# Nanobody variants against a RelE/ParE family toxin

The target is a type II toxin-antitoxin system toxin of the RelE/ParE family, from Chitinophagaceae. The binding site spans a strand near its N-terminus and the adjoining helices. All structures here are computed, so every effect on binding is a prediction rather than a measurement.

Target sequence: MPKYFITKKAVEDLTAIWEYTFETWSERQADKYYAMLAATFEQILEHPEMGKKYPEVDAGLMGLRVGKHIVFYRMMPANDIEVIRILHQSMDLKSRMEE

Starting nanobody: EVQLVESGGGLVQPGGSLRLSCAASGRTFSIAGQAWFRQAPGQEREFVAGINTKGSMQLYADSVRGRFTNSRDNSKNTLYLQMNSLRAEDTAVYYCAAIRSFFLLNLIIAGEQDYWGQGTLVTVSS

Folding the sequences together gives this model.
Amino acid sequence: MPKYFITKKAVEDLTAIWEYTFETWSERQADKYYAMLAATFEQILEHPEMGKKYPEVDAGLMGLRVGKHIVFYRMMPANDIEVIRILHQSMDLKSRMEE
Amino acid sequence: EVQLVESGGGLVQPGGSLRLSCAASGRTFSIAGQAWFRQAPGQEREFVAGINTKGSMQLYADSVRGRFTNSRDNSKNTLYLQMNSLRAEDTAVYYCAAIRSFFLLNLIIAGEQDYWGQGTLVTVSS
């Protein structure tokens, strides 16, 4: 059964998104947006080719737009994936990826 | 209410392997994820590995990535931690934890989990 691995940086991204949404709208909206992002990880696992290629940022990098964010990932052996970052669509992607 | 019981700890030489088990009982249908934590003498409890109930999500502390593998047997409600290439630094009491809601940060922060086991001691020494 394929698995997805999450980097520590991606966990930090997700946490920051939850905290921002909580402070801006509500706990209910923050939980809802979190659930949507987490469900996307499962969708990527089932269909890893559905994302868009981002070779200008890094070779082999894929991204799938979810709400206002892009979930960045790489495909791994055995149909596994690794979630690398979750960045706002308005960010300087190359700069943020190198952090 | 969920109860967690760890087992499989013991004394092992550097480079050796151990397999820890965490048997869950009670209202296990309400658990969204489980994790392993460890606490060495004089140190704060630290995150080791996390897994969601489905078994599809994997998160590892950098210090154990590539050496430790998390897995679940859903038919037995049992979480396993396979620990290979053990080092003296891995000596600690290992705890199993369960979380009712799935927040990845909550899997990392030791004090945020809903349910804890009593721990099993792993000693890596010649």
């Amino acid at each position: 059964m394929p698995k997805y691995f999450i980097t520590k940086k991606a966990v930090e991204d997700l946490t920051a998104i939850w905290e921002y949404t909580f402070e801006t709208w509500s706990e209910r909206q923050a939980d809802k947006y979190y659930a949507m992002l987490a469900a996307t990880f499962e969708q990527i696992l089932e269909h890893p080719e559905m994302g868009k290629k981002y070779p200008e940022v890094d070779a082999g990098l894929m991204g799938l737009r979810v709400g206002k964010h892009i979930v960045f990932y790489r495909m791994m052996p055995a149909n596994d994936i690794e979630v690398i970052r979750i960045l706002h669509q308005s960010m300087d992607l190359k700069s943020r990826m190198e952090e | 209410e969920v109860q967690l019981v760890e087992s499989g700890g013991g004394l092992v030489q550097p480079g050796g392997s151990l397999r820890l088990s965490c048997a869950a009982s009670g209202r296990t249908f309400s658990i969204a994820g489980q994790a392993w934590f460890r606490q060495a003498p004089g140190q704060e409890r630290e995150f080791v590995a996390g897994i969601n109930t489905k078994g599809s999500m994997q998160l590892y502390a950098d210090s154990v990535r590539g050496r430790f593998t998390n897995s679940r047997d859903n038919s037995k409600n049992t979480l396993y931690l396979q620990m290979n290439s053990l080092r003296a630094e891995d000596t600690a009491v290992y705890y199993c934890a369960a979380i009712r809601s799935f927040f990845l940060l909550n899997l990392i922060i030791a004090g945020e989990q809903d349910y804890w086991g009593q721990g099993t001691l792993v000693t890596v020494s010649s």

Numbering is sequential along each chain, with no antibody scheme applied. In the starting design, CDR2 residues S56 and Q58 make backbone hydrogen bonds with the target strand at Y4 and I6, while M57, L59 and framework Y60 pack along it. Binder K54 and R65 form salt bridges with target E42 and E82, respectively. CDR3 lays hydrophobic side chains against target V11, T15, W18 and Y34. Each variant is built on and compared with the current lead, initially this design.

## F103D and L105Y

F103D with L105Y is predicted to impair binding. Binder F103 packs against target W18 and Y34, whereas aspartate only grazes Y34. Tyrosine at 105 loses leucine's contact with target T15. Both CDR3 edits give up packing, so either could be responsible.

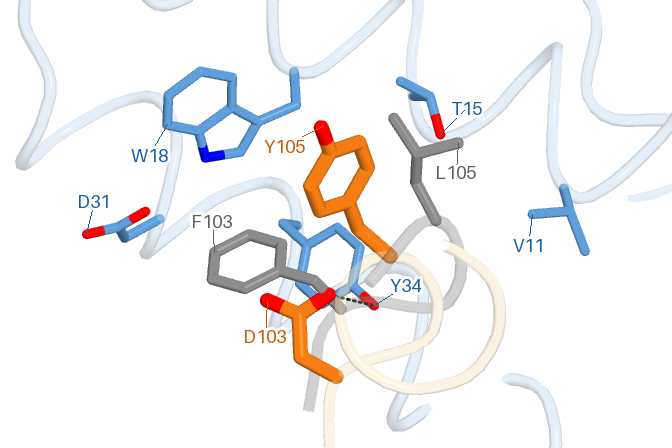
F103D and L105Y near target T15, W18 and Y34, with old side chains gray, new ones orange and target residues blue. Throughout, dashed lines are the polar contacts of just the one model drawn; the discussion ignores those that don't recur across predictions.

## S56L and F102P

Predicted affinity increases with S56L and F102P, and this variant becomes the current lead. Leucine keeps the backbone hydrogen bond to target Y4 and packs against target E42, to which serine donates a hydrogen bond. Proline gives up most of phenylalanine's contact with target Y34. It may stiffen CDR3, but the contacts do not show which edit helps.

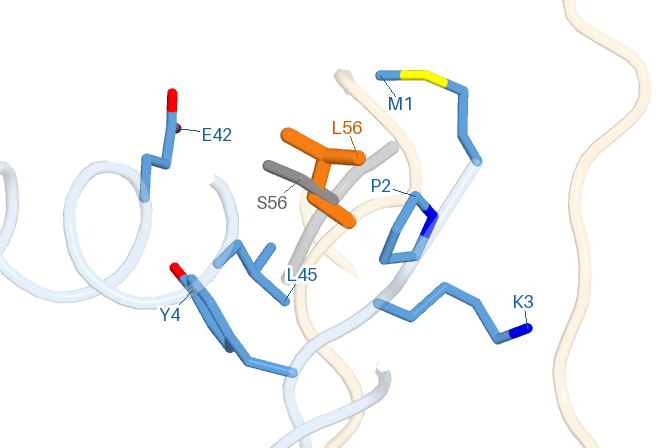
S56L beside target Y4 and E42.

## F103W and L104H

Together, F103W and L104H are computed to be strongly unfavorable. Tryptophan, though aromatic, loses the packing on target W18. Histidine loses L104's contact with target V11 and its backbone hydrogen bond to target Y34. Both new residues merely brush Y34, suggesting a poor fit against the helices.

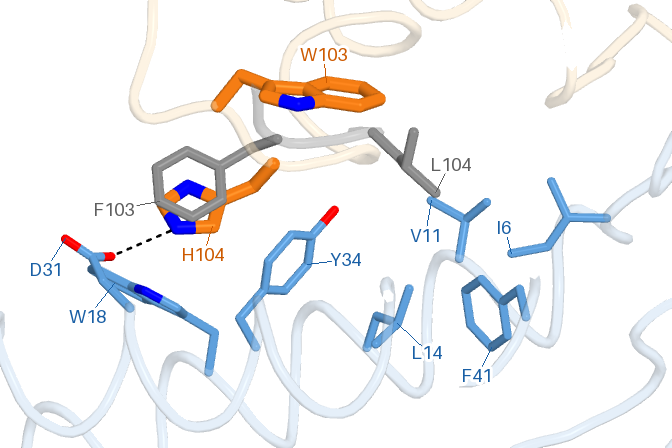
F103W and L104H with target V11, W18 and Y34.

## Q58L and F103K

With Q58L and F103K, predicted affinity decreases sharply. Leucine preserves glutamine's contacts along the target strand. Lysine trades aromatic packing for salt bridges with target E27 and D31, and binder L104 loses its hold on target V11 and Y34. The disruption lies in CDR3, making F103K the likelier cause.

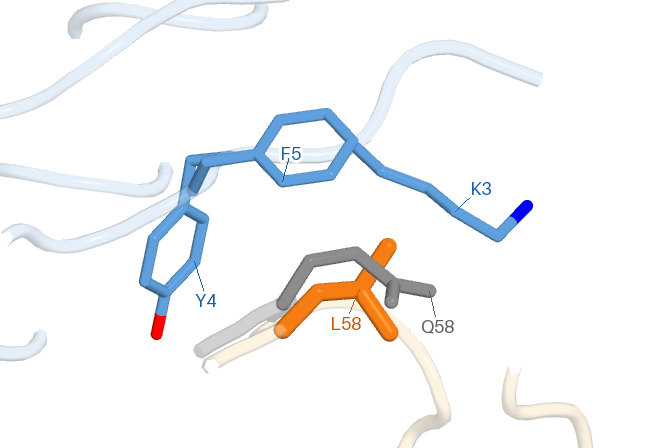
Q58L beside target K3, Y4 and F5.

## Q58N and L105F

Q58N plus L105F is predicted to impair binding severely. The shorter asparagine keeps the strand pairing but no longer packs on target K3. Phenylalanine reaches target T15 and W18, while binder F103 slips from W18 toward target D31. Binder L59 and L104 also lose packing. The new ring may displace its neighbors.

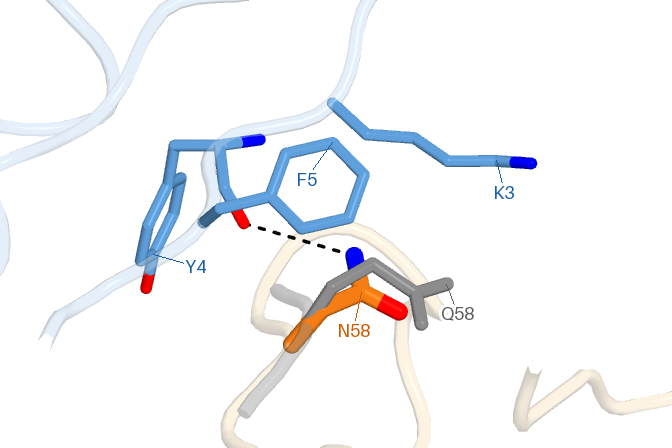
Q58N beside target K3, Y4 and F5.

## L56Y, L104I and I108F

The combination of L56Y, L104I and I108F is computed to be highly unfavorable. It adds bulk near target E42 and V11 and moves the branch point of side chain 104. The model cannot place this binder reliably, so no particular contact can be blamed.

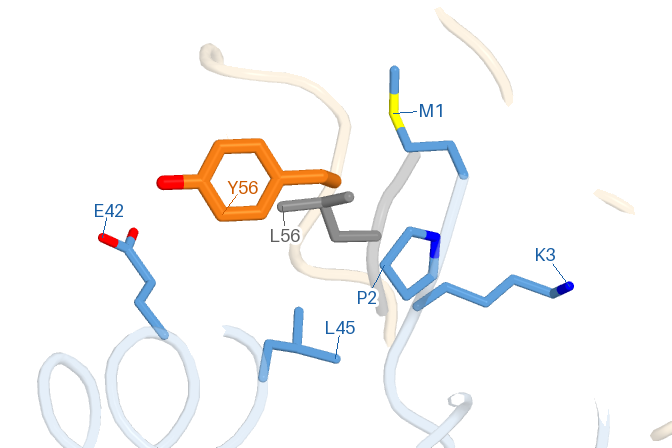
L56Y near target M1, E42 and L45.

## G55L and Q58W

Predicted affinity decreases steeply with G55L and Q58W. In the current lead, G55 skims target K3 and Q58 lies against target K3 and F5. Larger side chains might crowd this strand edge, although the variant's placement is too uncertain to tell.

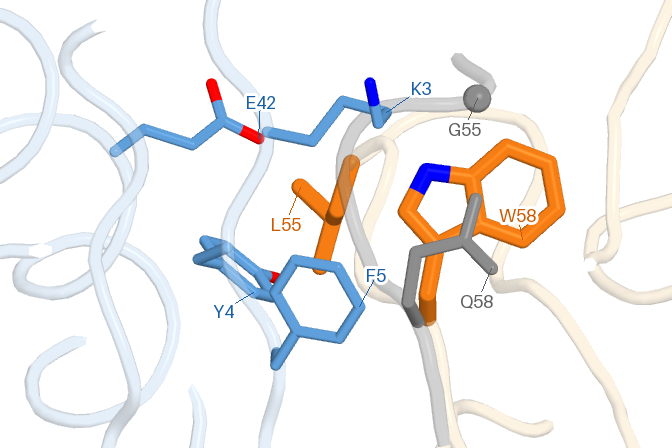
Q58W and G55L near target K3, Y4 and F5, with the variant laid onto the earlier pose.

## N52T and L104M

N52T with L104M is predicted to impair binding greatly. N52 has only marginal contact with target Y4, whereas L104 engages target V11 and Y34. Flexible methionine may be a poor substitute for leucine's shape, but no dependable pose emerges to support this.

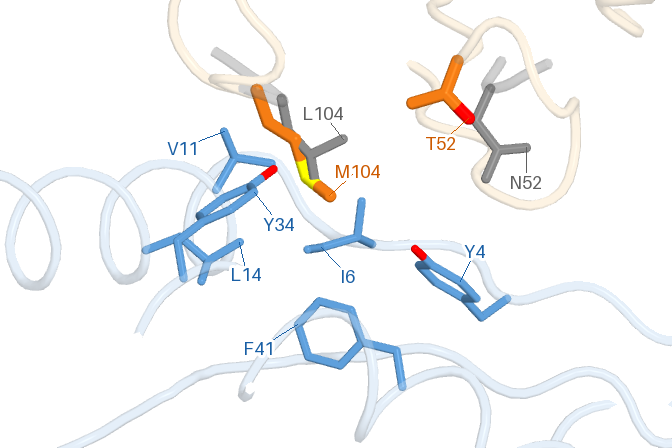
L104M and N52T with target Y4, V11 and Y34.

## G55A, L59D and I108V

A large decrease in predicted affinity follows G55A, L59D and I108V. G55 and I108 contact the target only lightly, but L59 packs against target I6, K8 and V11. Burying a carboxylate there is plausibly costly, though the pose is unresolved and the edits are not separated.

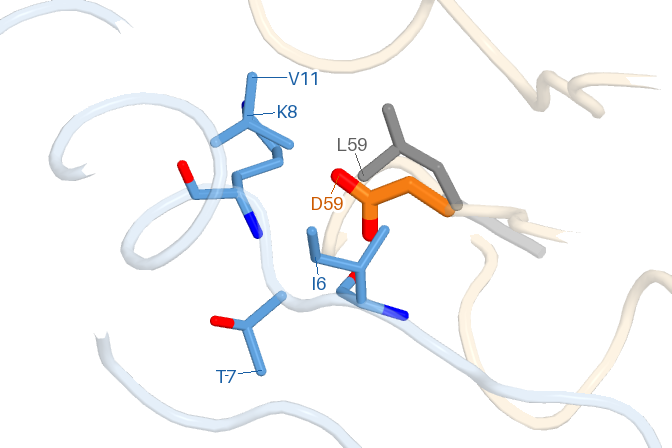
L59D near target I6, K8 and V11, with the variant laid onto the earlier pose.

## P102V and L104I

P102V and L104I are jointly computed to be very unfavorable. Valine, like proline, just grazes target Y34. Isoleucine loses both L104's packing on target V11 and its backbone hydrogen bond to Y34, and binder L59 leaves target K8. Hydrophobicity alone seems insufficient at 104.

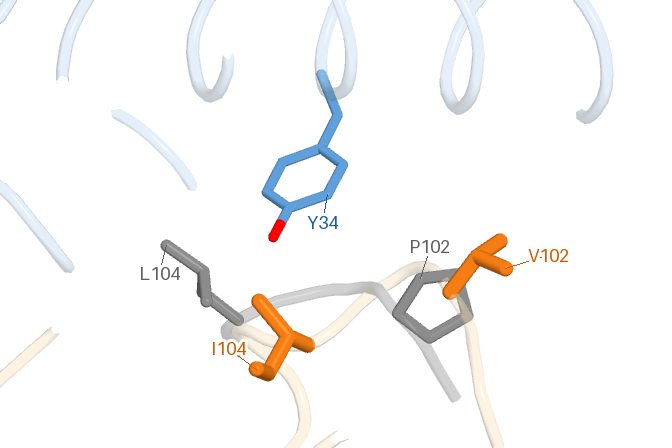
L104I and P102V beside target Y34, with the old binder laid onto the new pose.

## M57V, L104V and I108N

Predicted affinity decreases drastically with M57V, L104V and I108N. The valines shorten side chains that pack on target Y4 and I6 (M57) and V11 (L104), and asparagine puts a polar group near V11. Lost hydrophobic packing is a reasonable guess, but the model settles on no trustworthy arrangement.

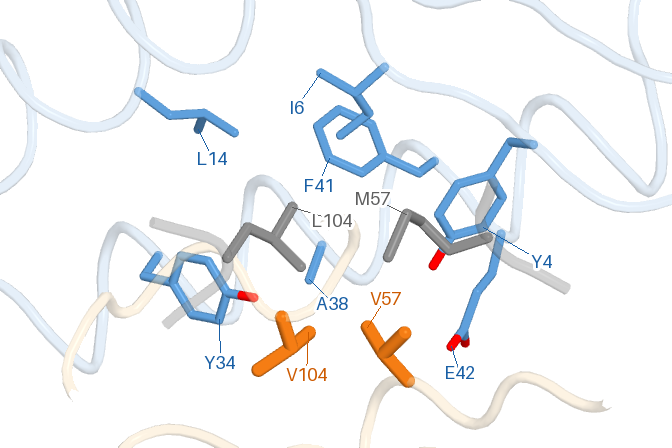
L104V and M57V with target Y4, I6 and Y34.

## L56R and G111E

L56R paired with G111E is predicted to impair binding substantially. Arginine adds salt bridges to target E42 and E46, packing on M1 and L45, and a hydrogen bond to the P2 backbone. Position 111 stays off the target. However, binder K54 loses target E42, possibly through competition with arginine, while F103 and L104 lose target W18 and V11. The new contacts apparently do not compensate.

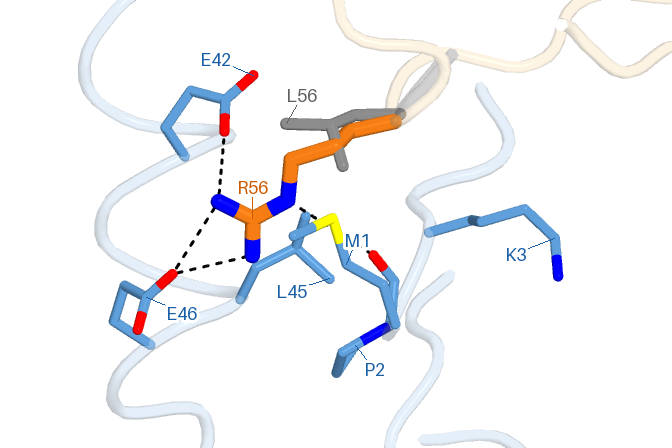
L56R with target M1, E42, L45 and E46.

## L56Y and F103L

The L56Y and F103L variant is computed to be strongly unfavorable, and it adopts a different pose. Tyrosine packs on target M1, giving up the backbone bond to Y4. Leucine leaves target W18 and Y34 and only skims A38. Both the strand and helix contacts are disturbed, so the cause is ambiguous.

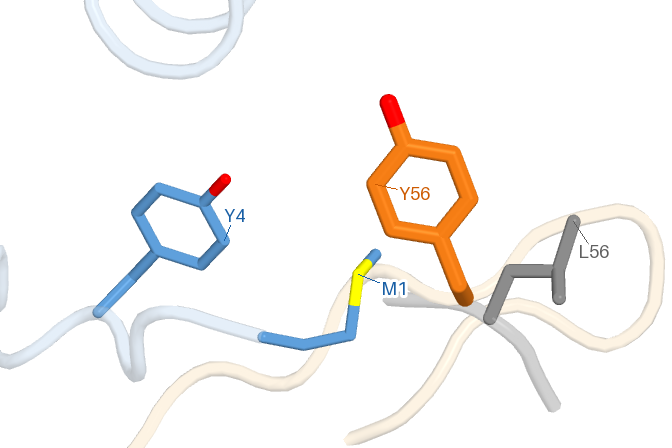
L56Y near target M1 and Y4, with the old binder laid onto the new pose.

## F103K and L104H

For F103K with L104H, predicted affinity decreases greatly. Lysine again turns to target E27 and D31. Histidine packs on target W18 and Y34 and hydrogen-bonds to W18, while binder L105 takes over the backbone bond to Y34. This more polar arrangement seems a poor replacement for phenylalanine and leucine.

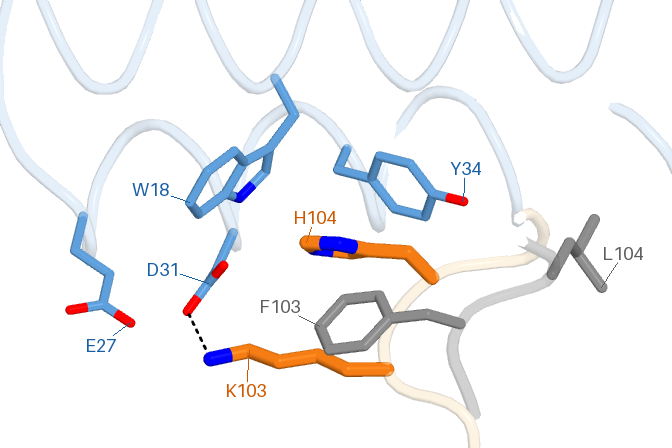
L104H and F103K with target W18, E27, D31 and Y34, the old binder laid onto the new pose.

## G55S and L105V

G55S and L105V are predicted to impair binding heavily. Serine makes no lasting contact, and valine packs on target Y34, whereas leucine lightly touches V11 and T15. The pose shifts, pulling binder K54 and L56 off target E42 and breaking L56's backbone bond to target Y4. The CDR2 turn may depend on glycine's flexibility.

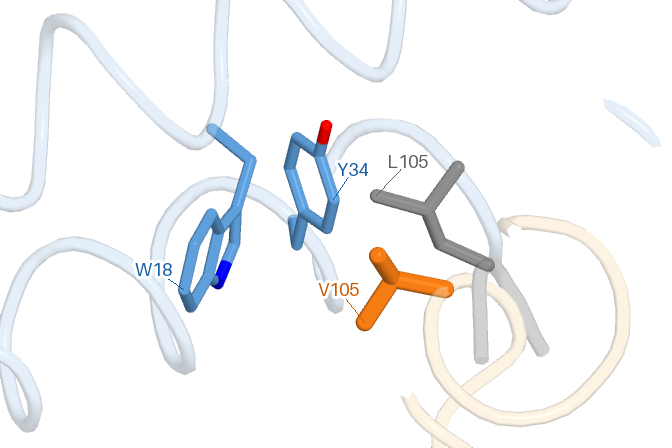
L105V near target W18 and Y34, with the old binder laid onto the new pose.

## F29S and L105R

F29S with L105R is predicted to improve binding, and both edits enter the current lead. CDR1 position 29 has no persistent target contact before or after. Arginine packs on target T15, and binder I108 settles against target V11. Arginine's long stem may suit this spot while leaving its charge in solvent, though an indirect effect of F29S remains possible.

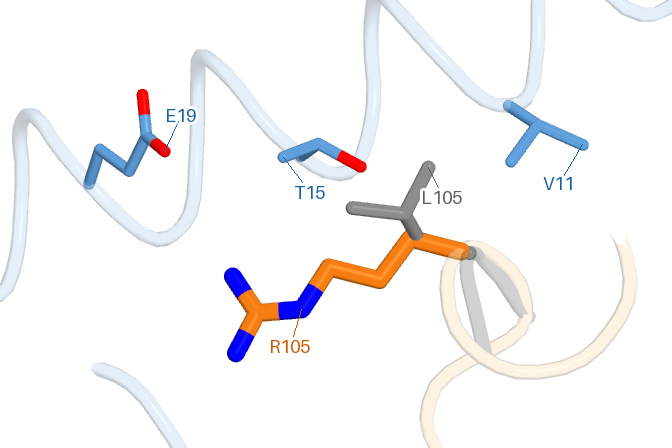
L105R near target V11, T15 and E19.

## T53V, L56N and Q58L

T53V, L56N and Q58L together are computed to be favorable and are carried forward. Position 53 remains off the target. Asparagine keeps the backbone bond to target Y4 and restores a hydrogen bond to target E42. Leucine keeps the strand pairing and may offer target K3 and F5 a better nonpolar surface than glutamine. Its presence here also points to F103K as the problem in the earlier Q58L variant.

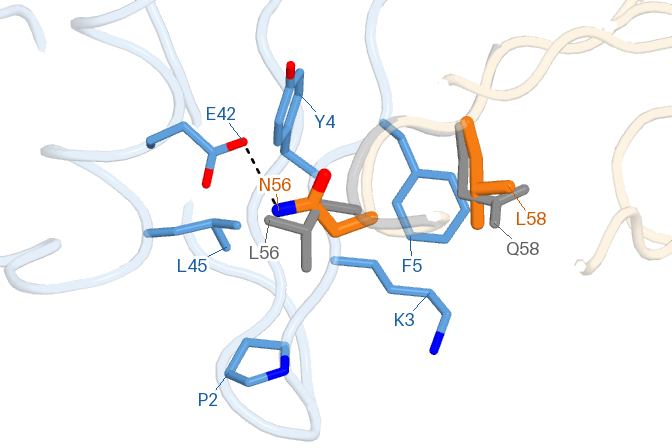
Q58L and L56N with target K3, Y4, F5 and E42.

## What the predictions favor

The last variant is the best overall. It carries F29S, T53V, S56N, Q58L, F102P and L105R, has a confidently modeled interface, and is predicted to bind far better than the starting design.

Final sequence: EVQLVESGGGLVQPGGSLRLSCAASGRTSSIAGQAWFRQAPGQEREFVAGINVKGNMLLYADSVRGRFTNSRDNSKNTLYLQMNSLRAEDTAVYYCAAIRSPFLRNLIIAGEQDYWGQGTLVTVSS

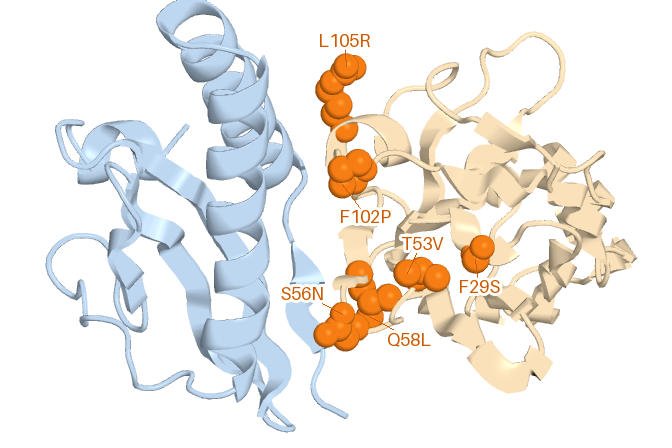
The final complex, with the target pale blue, the binder pale orange and side chains that differ from the start as orange spheres.

Along the target strand, the predictions favor backbone pairing from binder positions 56 and 58, nonpolar packing from M57, L58, L59 and Y60, and flanking salt bridges from K54 and R65. Position 56 accommodates serine, leucine or asparagine. Against the target helices, they favor F103 on W18 and Y34, L104 and I108 on V11, and arginine at 105 on T15.

Because edits always come in groups, individual preferences remain inferences. Still, every variant replacing G55, F103 or L104 is predicted to bind worse, even with conservative substitutions. The predictions also argue against tyrosine or arginine at 56, aromatic rings at 105, an acid at 59, and new salt bridges gained at the expense of hydrophobic packing.